# Antibody swaps against a bacterial tautomerase-like protein

A surface rich in carboxylates is hard to bind, because each charged group that gets buried needs a partner to replace the water it loses. The site on this bacterial 4-oxalocrotonate tautomerase-like domain-containing protein poses that problem, with acidic and hydrophobic side chains interspersed across helices and loops.

Target sequence: MPLMYVNYPEDTFTQEAIDKLAMQLTNFGEDAEKIPKTPYLFSTTWVYFRPYPKELVFHGGKSGGRNVISLEVNVFEGGLDYAAKKEFYKKATDAIAEATGMPKDKRRPVYILFRDVPDINWGFFGNIIAINDLLVASEDEEPI

Starting antibody Fv: VH: QVQLQESGPGLVKPSETLSLTCTVSGFSITSAVLHWVRQAPGKGLEWLGVINSIEKTNYNTPFTSRLTISVDTSKNQFSLKLSSVTAADTAVYYCARSRFTYFDHWGQGTLVTVSS VL: EIVLTQSPDFQSVTPKEKVTITCRASQSVDIFLHWYQQKPDQSPKLLIKHASELASGIPSRFSGSGSGTDFTLTINSLEAEDAATYYCQQFYKLPVTFGQGTKLEIK

Predicted complex (target, then binder):
């Protein structure tokens, strides 16, 4: 159930690319947390696309934003190990680069940052939520 | 140190209610997912049900009409009530904590005999 | 309900031998299959999580493999203390289910 934010310069993606990338990131996040992909549990992974005006995106101190993209991933602390994070970085970077139309052999200016969030720092439906709580609900719950 | 401990009467008469308590320590019941599992003498493990940290429950199908799992957060305890018991309900009863999809800690178990 | 079927039900084994126990699920449980050891008059103890990950403090002679419907627990070079009953368990889908158990005894 990762909570994700994709930060990018406006017009980086077509809507078709966004739809595909959102599904890919959801699958990658669920695979990395090793949780069953029931309809309910799948719906607990949220991806927000946050476009910035190009003049407000800077790299090297210069505005005008070009293909610099960051992905923020909030996960339960202890849910992902080193190998899971490493695999996620590779898959997510590849998917983002494809979504922008970048050549696969070019530099991929994609930052991915995990935040390992302790259980008591998660609020969901107004309650403190651990990942196990969602597992109890998975059979009977409608997708969010 | 994480610990779970079952307590309750070891003998219950047929048609009465089996009532057990699990006392937990080393973690808060308000942040845990807790299960009851039983094992008839010489038999395998049978899952009874679960309660999560927001008190949502799920019971194994044969027990949905007879089983109640509840929590007492002030005592850091959760409980099992199984109504209308028969000799078939004679078993060792375990409380257990789950992590993801596996049980990481188990109580020591308590034998309950259903006999007249 | 997902039925887990273990094989064999019972095996008498010599120390230092390799032991293989199987668990077959009636439908896919992906990697969400776990193994427990239960010694007489004791509660179950987690051995293997997610089909192949050793639980904390478990000797490396234990290993697990498989995904989907077919899973294997292996004990390389059996020791006398490994005489126990072994259970597989899934929580891929409620209700939680266990295999019927495999009892290992030392010759």
């Amino acid at each position: 159930m990762p909570l994700m934010y994709v930060n990018y310069p406006e017009d980086t993606f077509t809507q078709e690319a966004i739809d595909k990338l959102a599904m890919q990131l959801t699958n990658f996040g669920e695979d990395a947390e090793k949780i069953p992909k029931t309809p309910y549990l799948f719906s607990t992974t949220w991806v927000y696309f946050r476009p910035y005006p190009k003049e407000l995106v800077f790299h090297g101190g210069k505005s005008g934003g070009r293909n610099v993209i960051s992905l923020e991933v909030n996960v339960f602390e202890g849910g992902l190990d080193y190998a899971a994070k490493k695999e996620f970085y590779k898959k997510a970077t590849d998917a983002i680069a494809e979504a922008t139309g970048m050549p696969k052999d070019k530099r991929r200016p994609v930052y991915i940052l995990f935040r390992d969030v302790p259980d008591i720092n998660w609020g969901f439906f107004g309650n403190i939520i651990a990942i196990n709580d969602l597992l109890v609900a998975s059979e009977d719950e409608e997708p969010i | 140190q994480v610990q779970l401990q079952e307590s309750g009467p070891g003998l219950v008469k047929p048609s009465e209610t089996l009532s057990l308590t699990c006392t937990v320590s080393g973690f808060s019941i308000t942040s845990a997912v807790l299960h009851w599992v039983r094992q008839a003498p010489g038999k395998g493990l049978e899952w009874l049900g679960v309660i999560n940290s927001i008190e949502k429950t799920n019971y194994n199908t044969p027990f949905t009409s007879r089983l109640t799992i509840s929590v007492d957060t002030s005592k850091n305890q959760f409980s099992l009530k199984l109504s209308s018991v028969t000799a078939a309900d004679t078993a060792v009863y375990y409380c257990a904590r789950s992590r993801f999809t596996y049980f990481d800690h188990w109580g020591q178990g308590t034998l309950v005999t259903v006999s007249s | 309900e997902i039925v887990l079927t273990q094989s064999p039900d019972f095996q008498s084994v010599t120390p230092k031998e390799k032991v293989t126990i199987t668990c077959r699920a009636s439908q896919s449980v992906d990697i969400f299959l776990h193994w427990y050891q239960q010694k007489p008059d004791q509660s179950p103890k987690l051995l293997i999580k997610h089909a192949s990950e050793l639980a904390s403090g478990i000797p490396s002679r234990f290993s697990g493999s498989g995904s989907g419907t077919d899973f294997t627990l292996t004990i390389n070079s059996l020791e006398a203390e490994d005489a126990a009953t072994y259970y597989c368990q899934q929580f891929y889908k409620l209700p939680v289910t266990f295999g019927q158990g495999t009892k290992l005894e030392i010759k």

The structures are modeled and every binding effect is a prediction, with nothing measured. Numbering runs sequentially along each chain and follows no antibody scheme. Binder residues are labeled VH or VL, and unlabeled residues belong to the target. Each mutant is made from, and compared with, the incumbent, the best design so far.

## 1. VH I54S

For the VH I54S mutant, the predicted result is a loss of binding relative to the starting design. Neither version docks convincingly, so contacts cannot explain the cost of trading this CDR-H2 isoleucine for a small polar residue.

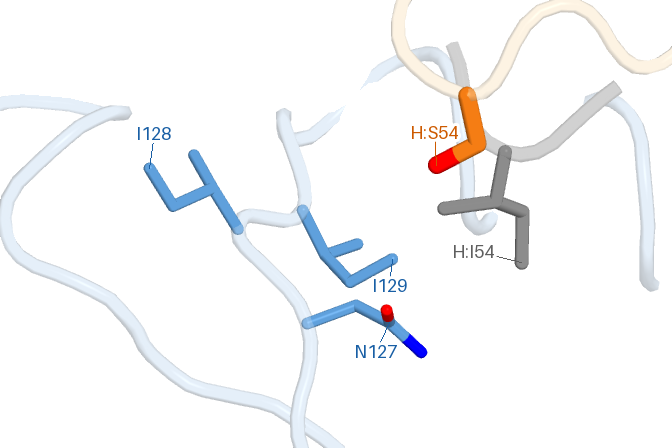
VH I54S near Asn127, Ile128 and Ile129, with the old side chain gray, the new one orange and target residues blue. Throughout, dashed lines are the polar contacts of just the one model drawn; the discussion ignores those that don't recur across predictions.

## 2. VH N52Y

What VH N52Y produces is weaker predicted binding. The swap replaces a compact amide in CDR-H2 with a bulky phenol, but with no reliable placement before or after, crowding is only a guess.

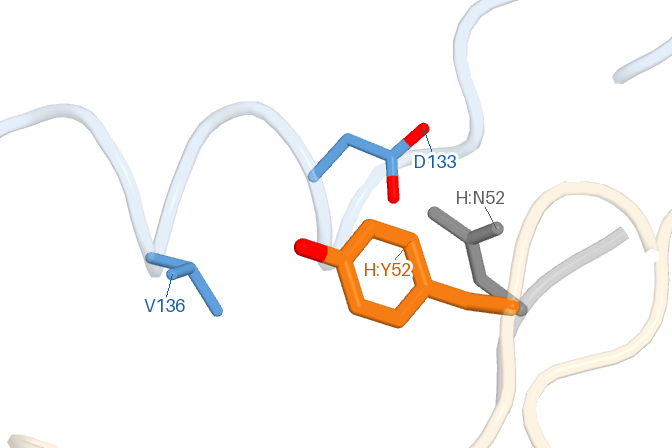
VH N52Y near Asp133 and Val136, with the old binder laid onto the new pose.

## 3. VH V33F

If VH V33F is introduced, binding is expected to weaken. This CDR-H1 position stays hydrophobic and grows considerably. Both complexes are too uncertain to show what the ring meets.

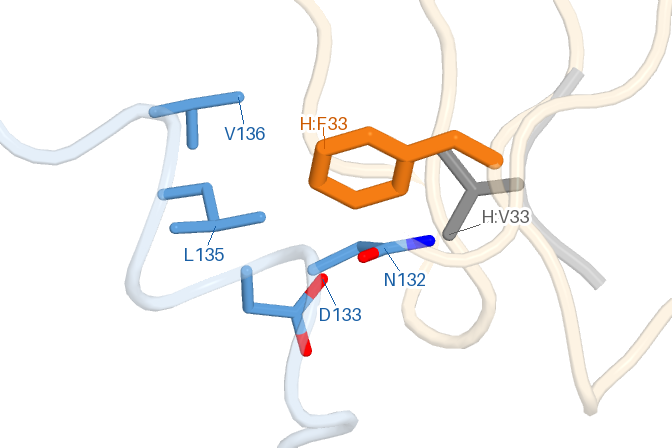
VH V33F near Asn132, Asp133, Leu135 and Val136, with the old binder superposed on the new pose.

## 4. VL E53W

In predicted binding, VL E53W makes the Fv inferior to the incumbent. Exchanging a CDR-L2 carboxylate for an indole leaves the docking unresolved, and no contact accounts for the decline. The starting design remains the incumbent.

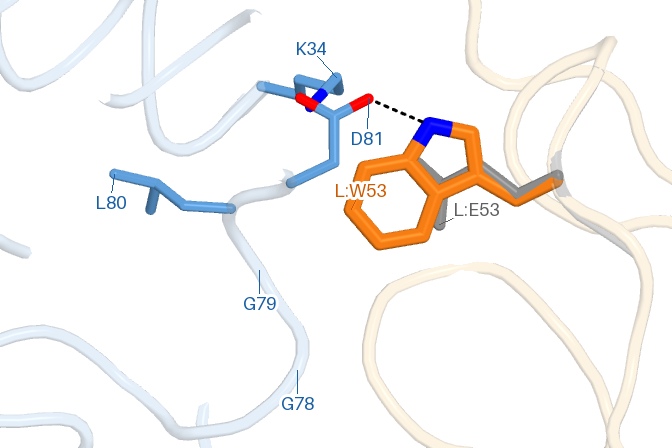
VL E53W near Lys34, Gly78, Gly79 and Asp81, with the old binder overlaid on the new pose.

## 5. VH F100K

For the VH F100K mutant, the computed result is a large gain in binding over the incumbent. With phenylalanine at this CDR-H3 position, the Fv has no dependable placement. With lysine it settles: the side chain hydrogen bonds to the backbones of Glu33 and Gly79 and rests against Gly79, while its main chain bonds to Asn132.

A flexible chain ending in an ammonium group can reach backbone carbonyls and donate hydrogen bonds, which a phenyl ring cannot do. That plausibly anchors the loop. The swap is carried forward.

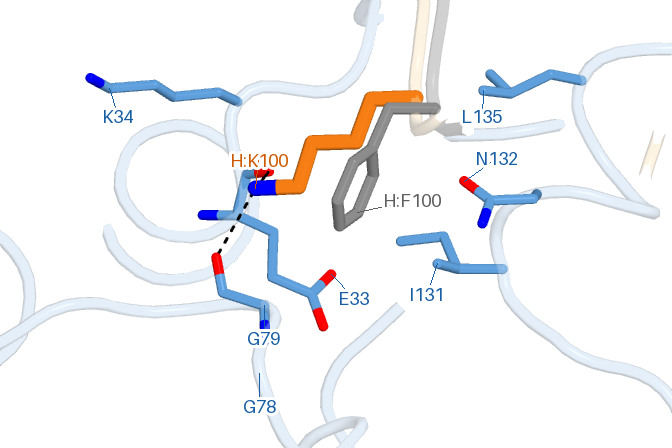
VH F100K among Glu33, Lys34, Gly79, Asn132 and Leu135.

## 6. VH S53D

What VH S53D produces is much weaker modeled binding. In the incumbent, VH Ser53 of CDR-H2 hydrogen bonds to Asp133 through both its hydroxyl and its backbone. The mutant no longer docks reliably, probably because aspartate removes a donor and sets one carboxylate against another.

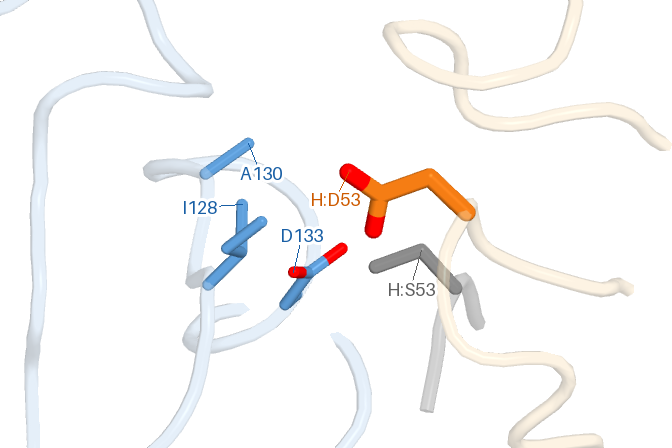
VH S53D beside Ile128, Ala130 and Asp133.

## 7. VL F32W

If VL F32W is introduced, binding is predicted to weaken sharply. VL Phe32 in CDR-L1 lies against Lys34, Ile35 and Pro36, whereas tryptophan leaves no trustworthy complex. Both residues are aromatic, so the likely trouble is the size or shape of the indole against this target loop.

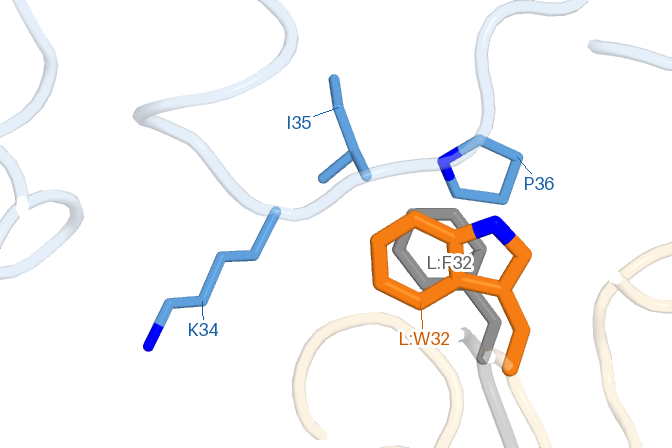
VL F32W beside Lys34, Ile35 and Pro36.

## 8. VH V33A+N52A

In predicted binding, VH V33A+N52A makes the Fv superior to the incumbent. VH Ala33 touches Asn132 as valine does. VH Ala52 gives up the asparagine's hydrogen bond to the Asp133 backbone but still sits against Asp133 and Val136.

Nearby, VH Ile54 gains a backbone hydrogen bond and packing with Asp133, and VH Lys56 reaches Val136. Less bulk may let CDR-H2 seat more closely on the helix, though this mutant alone cannot divide the credit. Both swaps are carried forward.

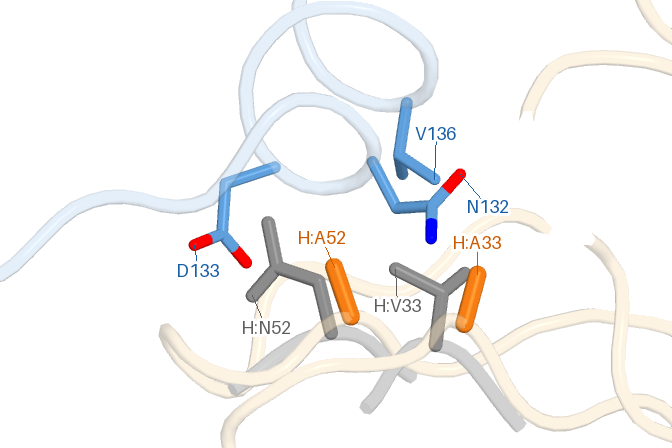
VH V33A+N52A facing Asn132, Asp133 and Val136.

## 9. VH A52N

For the VH A52N mutant, the modeled result is a loss of binding relative to the incumbent. Asparagine contacts Asp133 and Val136 just as alanine does, without recovering its earlier hydrogen bond, and the contacts newly made by VH Ile54 and VH Lys56 disappear.

This reversion isolates VH position 52 and supports alanine there, apparently for the room it gives its neighbors. The separate contribution of VH V33A stays unknown.

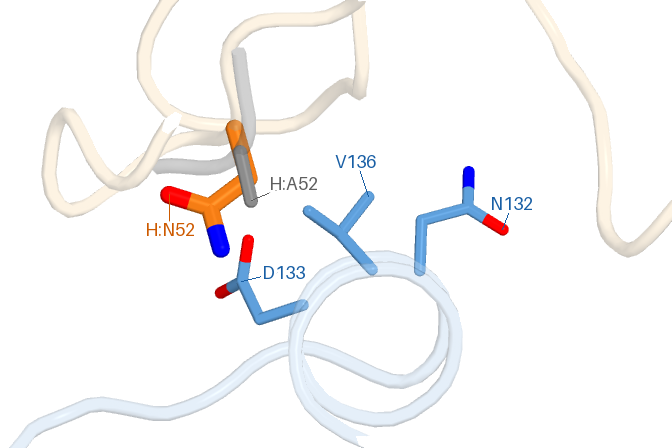
VH A52N next to Asn132, Asp133 and Val136.

## 10. VH V50Y

What VH V50Y produces is far weaker predicted binding. VH Val50 in CDR-H2 nestles against Val136. Tyrosine instead hydrogen bonds to Asp133, and the Fv shifts on the target.

VH Lys56 now bonds to the Ile128 backbone and VL Phe91 meets Asn132, but VH Ala52 leaves Asp133 and Val136, and VH Ser53 loses its backbone bond to Asp133. The large ring seems to lever CDR-H2 off its seat, at a price the new contacts do not repay.

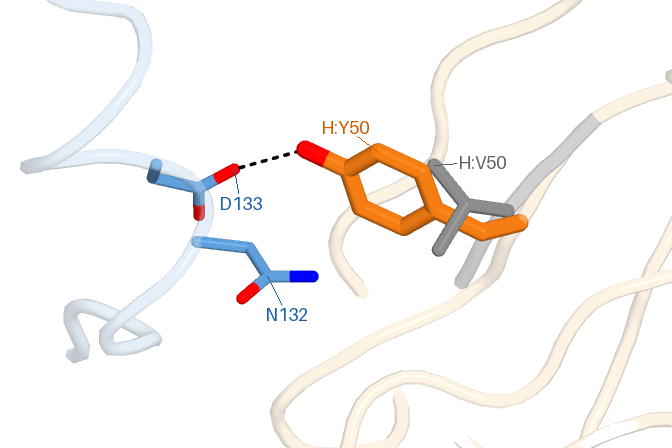
VH V50Y near Asn132 and Asp133, with the old binder laid onto the new pose.

## 11. VH S53K+R99H

If VH S53K+R99H is introduced, binding is expected to stay about the same. VH Lys53 keeps the backbone bond to Asp133 and loses the one made by the serine hydroxyl. In exchange, it bonds to the Ile128 backbone and lies along Ile128, Ile129 and Asp133. In CDR-H3, VH His99 only grazes Gly78 and Asn132, as arginine does.

Elsewhere, the salt bridge from VH Lys56 to Asp140 goes, as does a like-charge approach between VL Glu53 and Asp81. Gains and losses may cancel, and neither swap is kept.

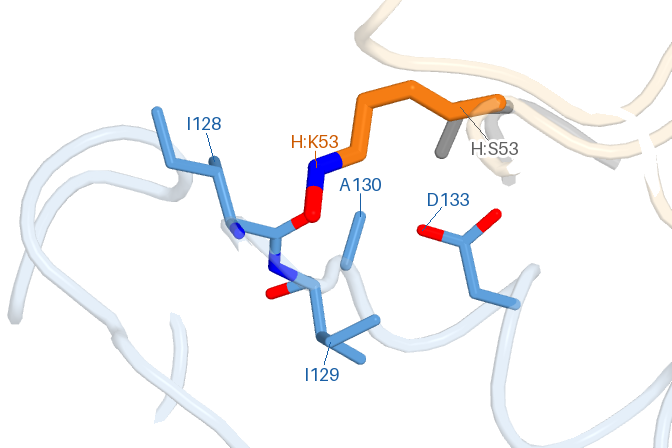
VH S53K alongside Ile128, Ile129, Ala130 and Asp133.

## 12. VL F91P

In computed binding, VL F91P leaves the Fv inferior to the incumbent. VL Phe91 in CDR-L3 only brushes Pro36, and proline makes no lasting target contact. VH Lys56 also loses its salt bridge to Asp140, and VH Lys100 its packing with Ile35. The effect is probably indirect, since proline restricts the backbone and may alter how CDR-L3 supports the VH loops.

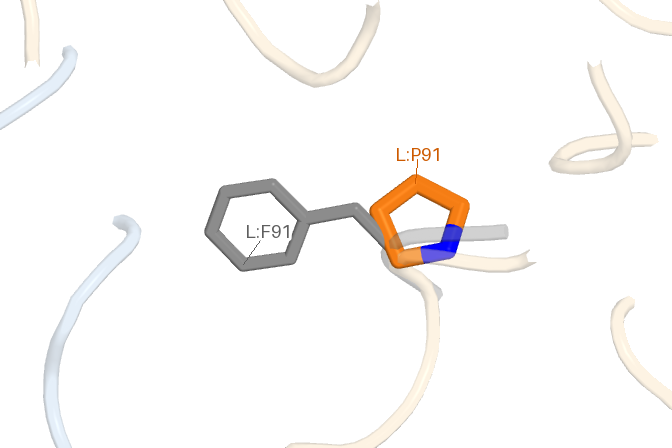
VL F91P, with no target residue close enough to be drawn.

## 13. VL F91M

For the VL F91M mutant, the predicted result is parity with the incumbent. Methionine keeps the light touch on Pro36 and adds one on Leu135. VH Lys56 parts from Val136, VH Lys100 stops packing against Gly79, and VH Ser98 loses a backbone bond to Asn132, all without evident net cost. A sizable hydrophobic residue with an ordinary backbone may suffice here. The incumbent keeps phenylalanine.

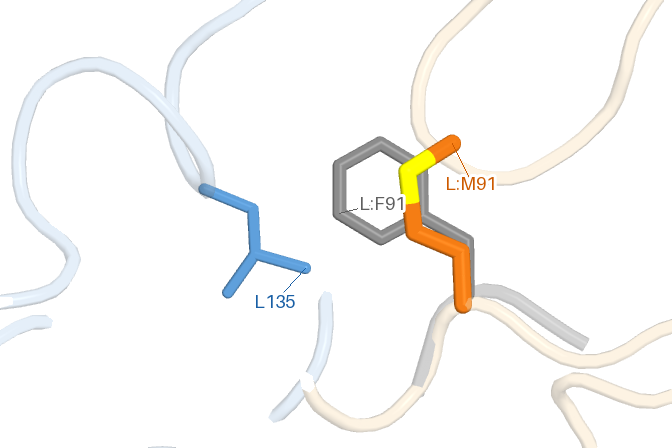
VL F91M near Leu135.

## 14. VL L94D

What VL L94D produces is weaker computed binding. VL Leu94 in CDR-L3 leans on Val136 and Glu139. Aspartate still touches Glu139 and makes a backbone hydrogen bond to it, but loses Val136 and brings negative charge close to Glu139 and Asp140. Repulsion and lost hydrophobic contact likely outweigh the packing that VH Lys100 gains with Leu135.

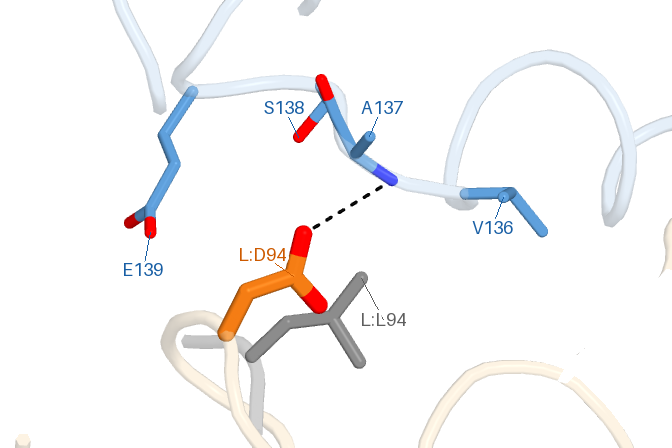
VL L94D beside Val136, Ala137, Ser138 and Glu139.

## 15. VH R99Y

If VH R99Y is introduced, binding is predicted to improve. Arginine at this CDR-H3 position merely skims Gly78 and Asn132, whereas tyrosine hydrogen bonds to the Gly78 backbone. The rigid ring may hold its hydroxyl at a spot that neither arginine nor the shorter histidine engages. VH Lys100 loses its packing against Gly79, apparently an affordable trade, and the swap is kept.

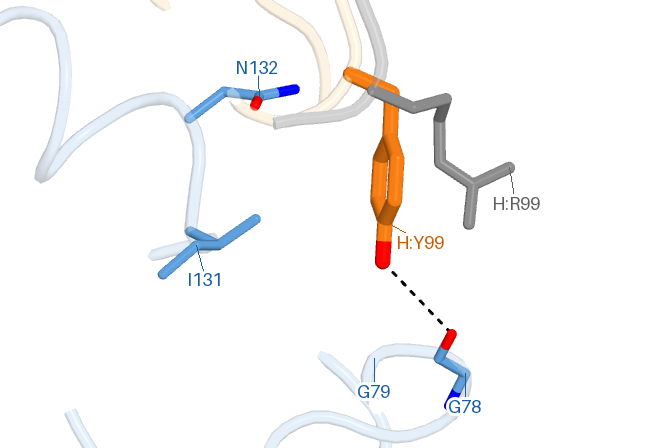
VH R99Y near Gly78, Gly79, Ile131 and Asn132.

## The resulting design

The best design overall carries VH V33A+N52A+R99Y+F100K, with VL unchanged. Its predicted binding is far better than that of the start, and its interface is modeled with moderate confidence.

Final sequence: VH: QVQLQESGPGLVKPSETLSLTCTVSGFSITSAALHWVRQAPGKGLEWLGVIASIEKTNYNTPFTSRLTISVDTSKNQFSLKLSSVTAADTAVYYCARSYKTYFDHWGQGTLVTVSS VL: EIVLTQSPDFQSVTPKEKVTITCRASQSVDIFLHWYQQKPDQSPKLLIKHASELASGIPSRFSGSGSGTDFTLTINSLEAEDAATYYCQQFYKLPVTFGQGTKLEIK

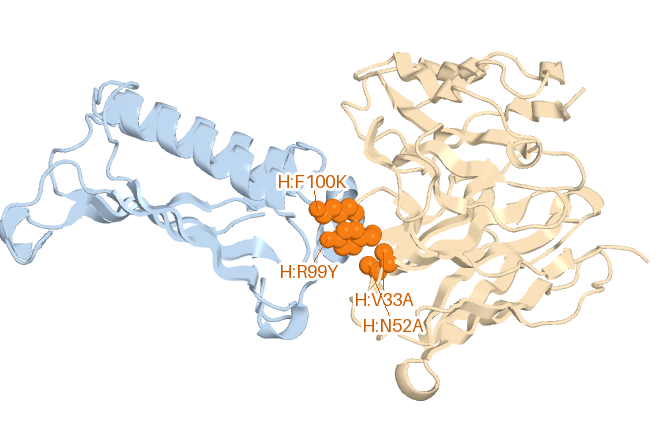
The whole final complex, with the target pale blue, the binder pale orange and side chains that differ from the start as orange spheres.

## What this target wants

The predictions favor CDR-H3 side chains that hydrogen bond to target backbone: above all VH Lys100, reaching Glu33 and Gly79, and then VH Tyr99, reaching Gly78. Against the helical face bearing Asn132, Asp133 and Val136, they favor compact residues, namely VH Val50 and VH Ala52, with VH Ala33 compatible. VH Ser53 and VH Ile54 supply hydrogen bonds to Asp133, and lysine at VH position 53 appears tolerable, though it is tested only in a pair.

On VL, the models prefer the phenyl ring of VL Phe32 against Lys34, Ile35 and Pro36, leucine at VL position 94, and phenylalanine or methionine at VL position 91. They disfavor new carboxylates facing Asp133, Glu139 or Asp140, tyrosine at VH position 50, tryptophan at VL position 32 and proline at VL position 91. VH V33F, VH N52Y, VH I54S and VL E53W are also disfavored, but only in a background where the docking is uncertain.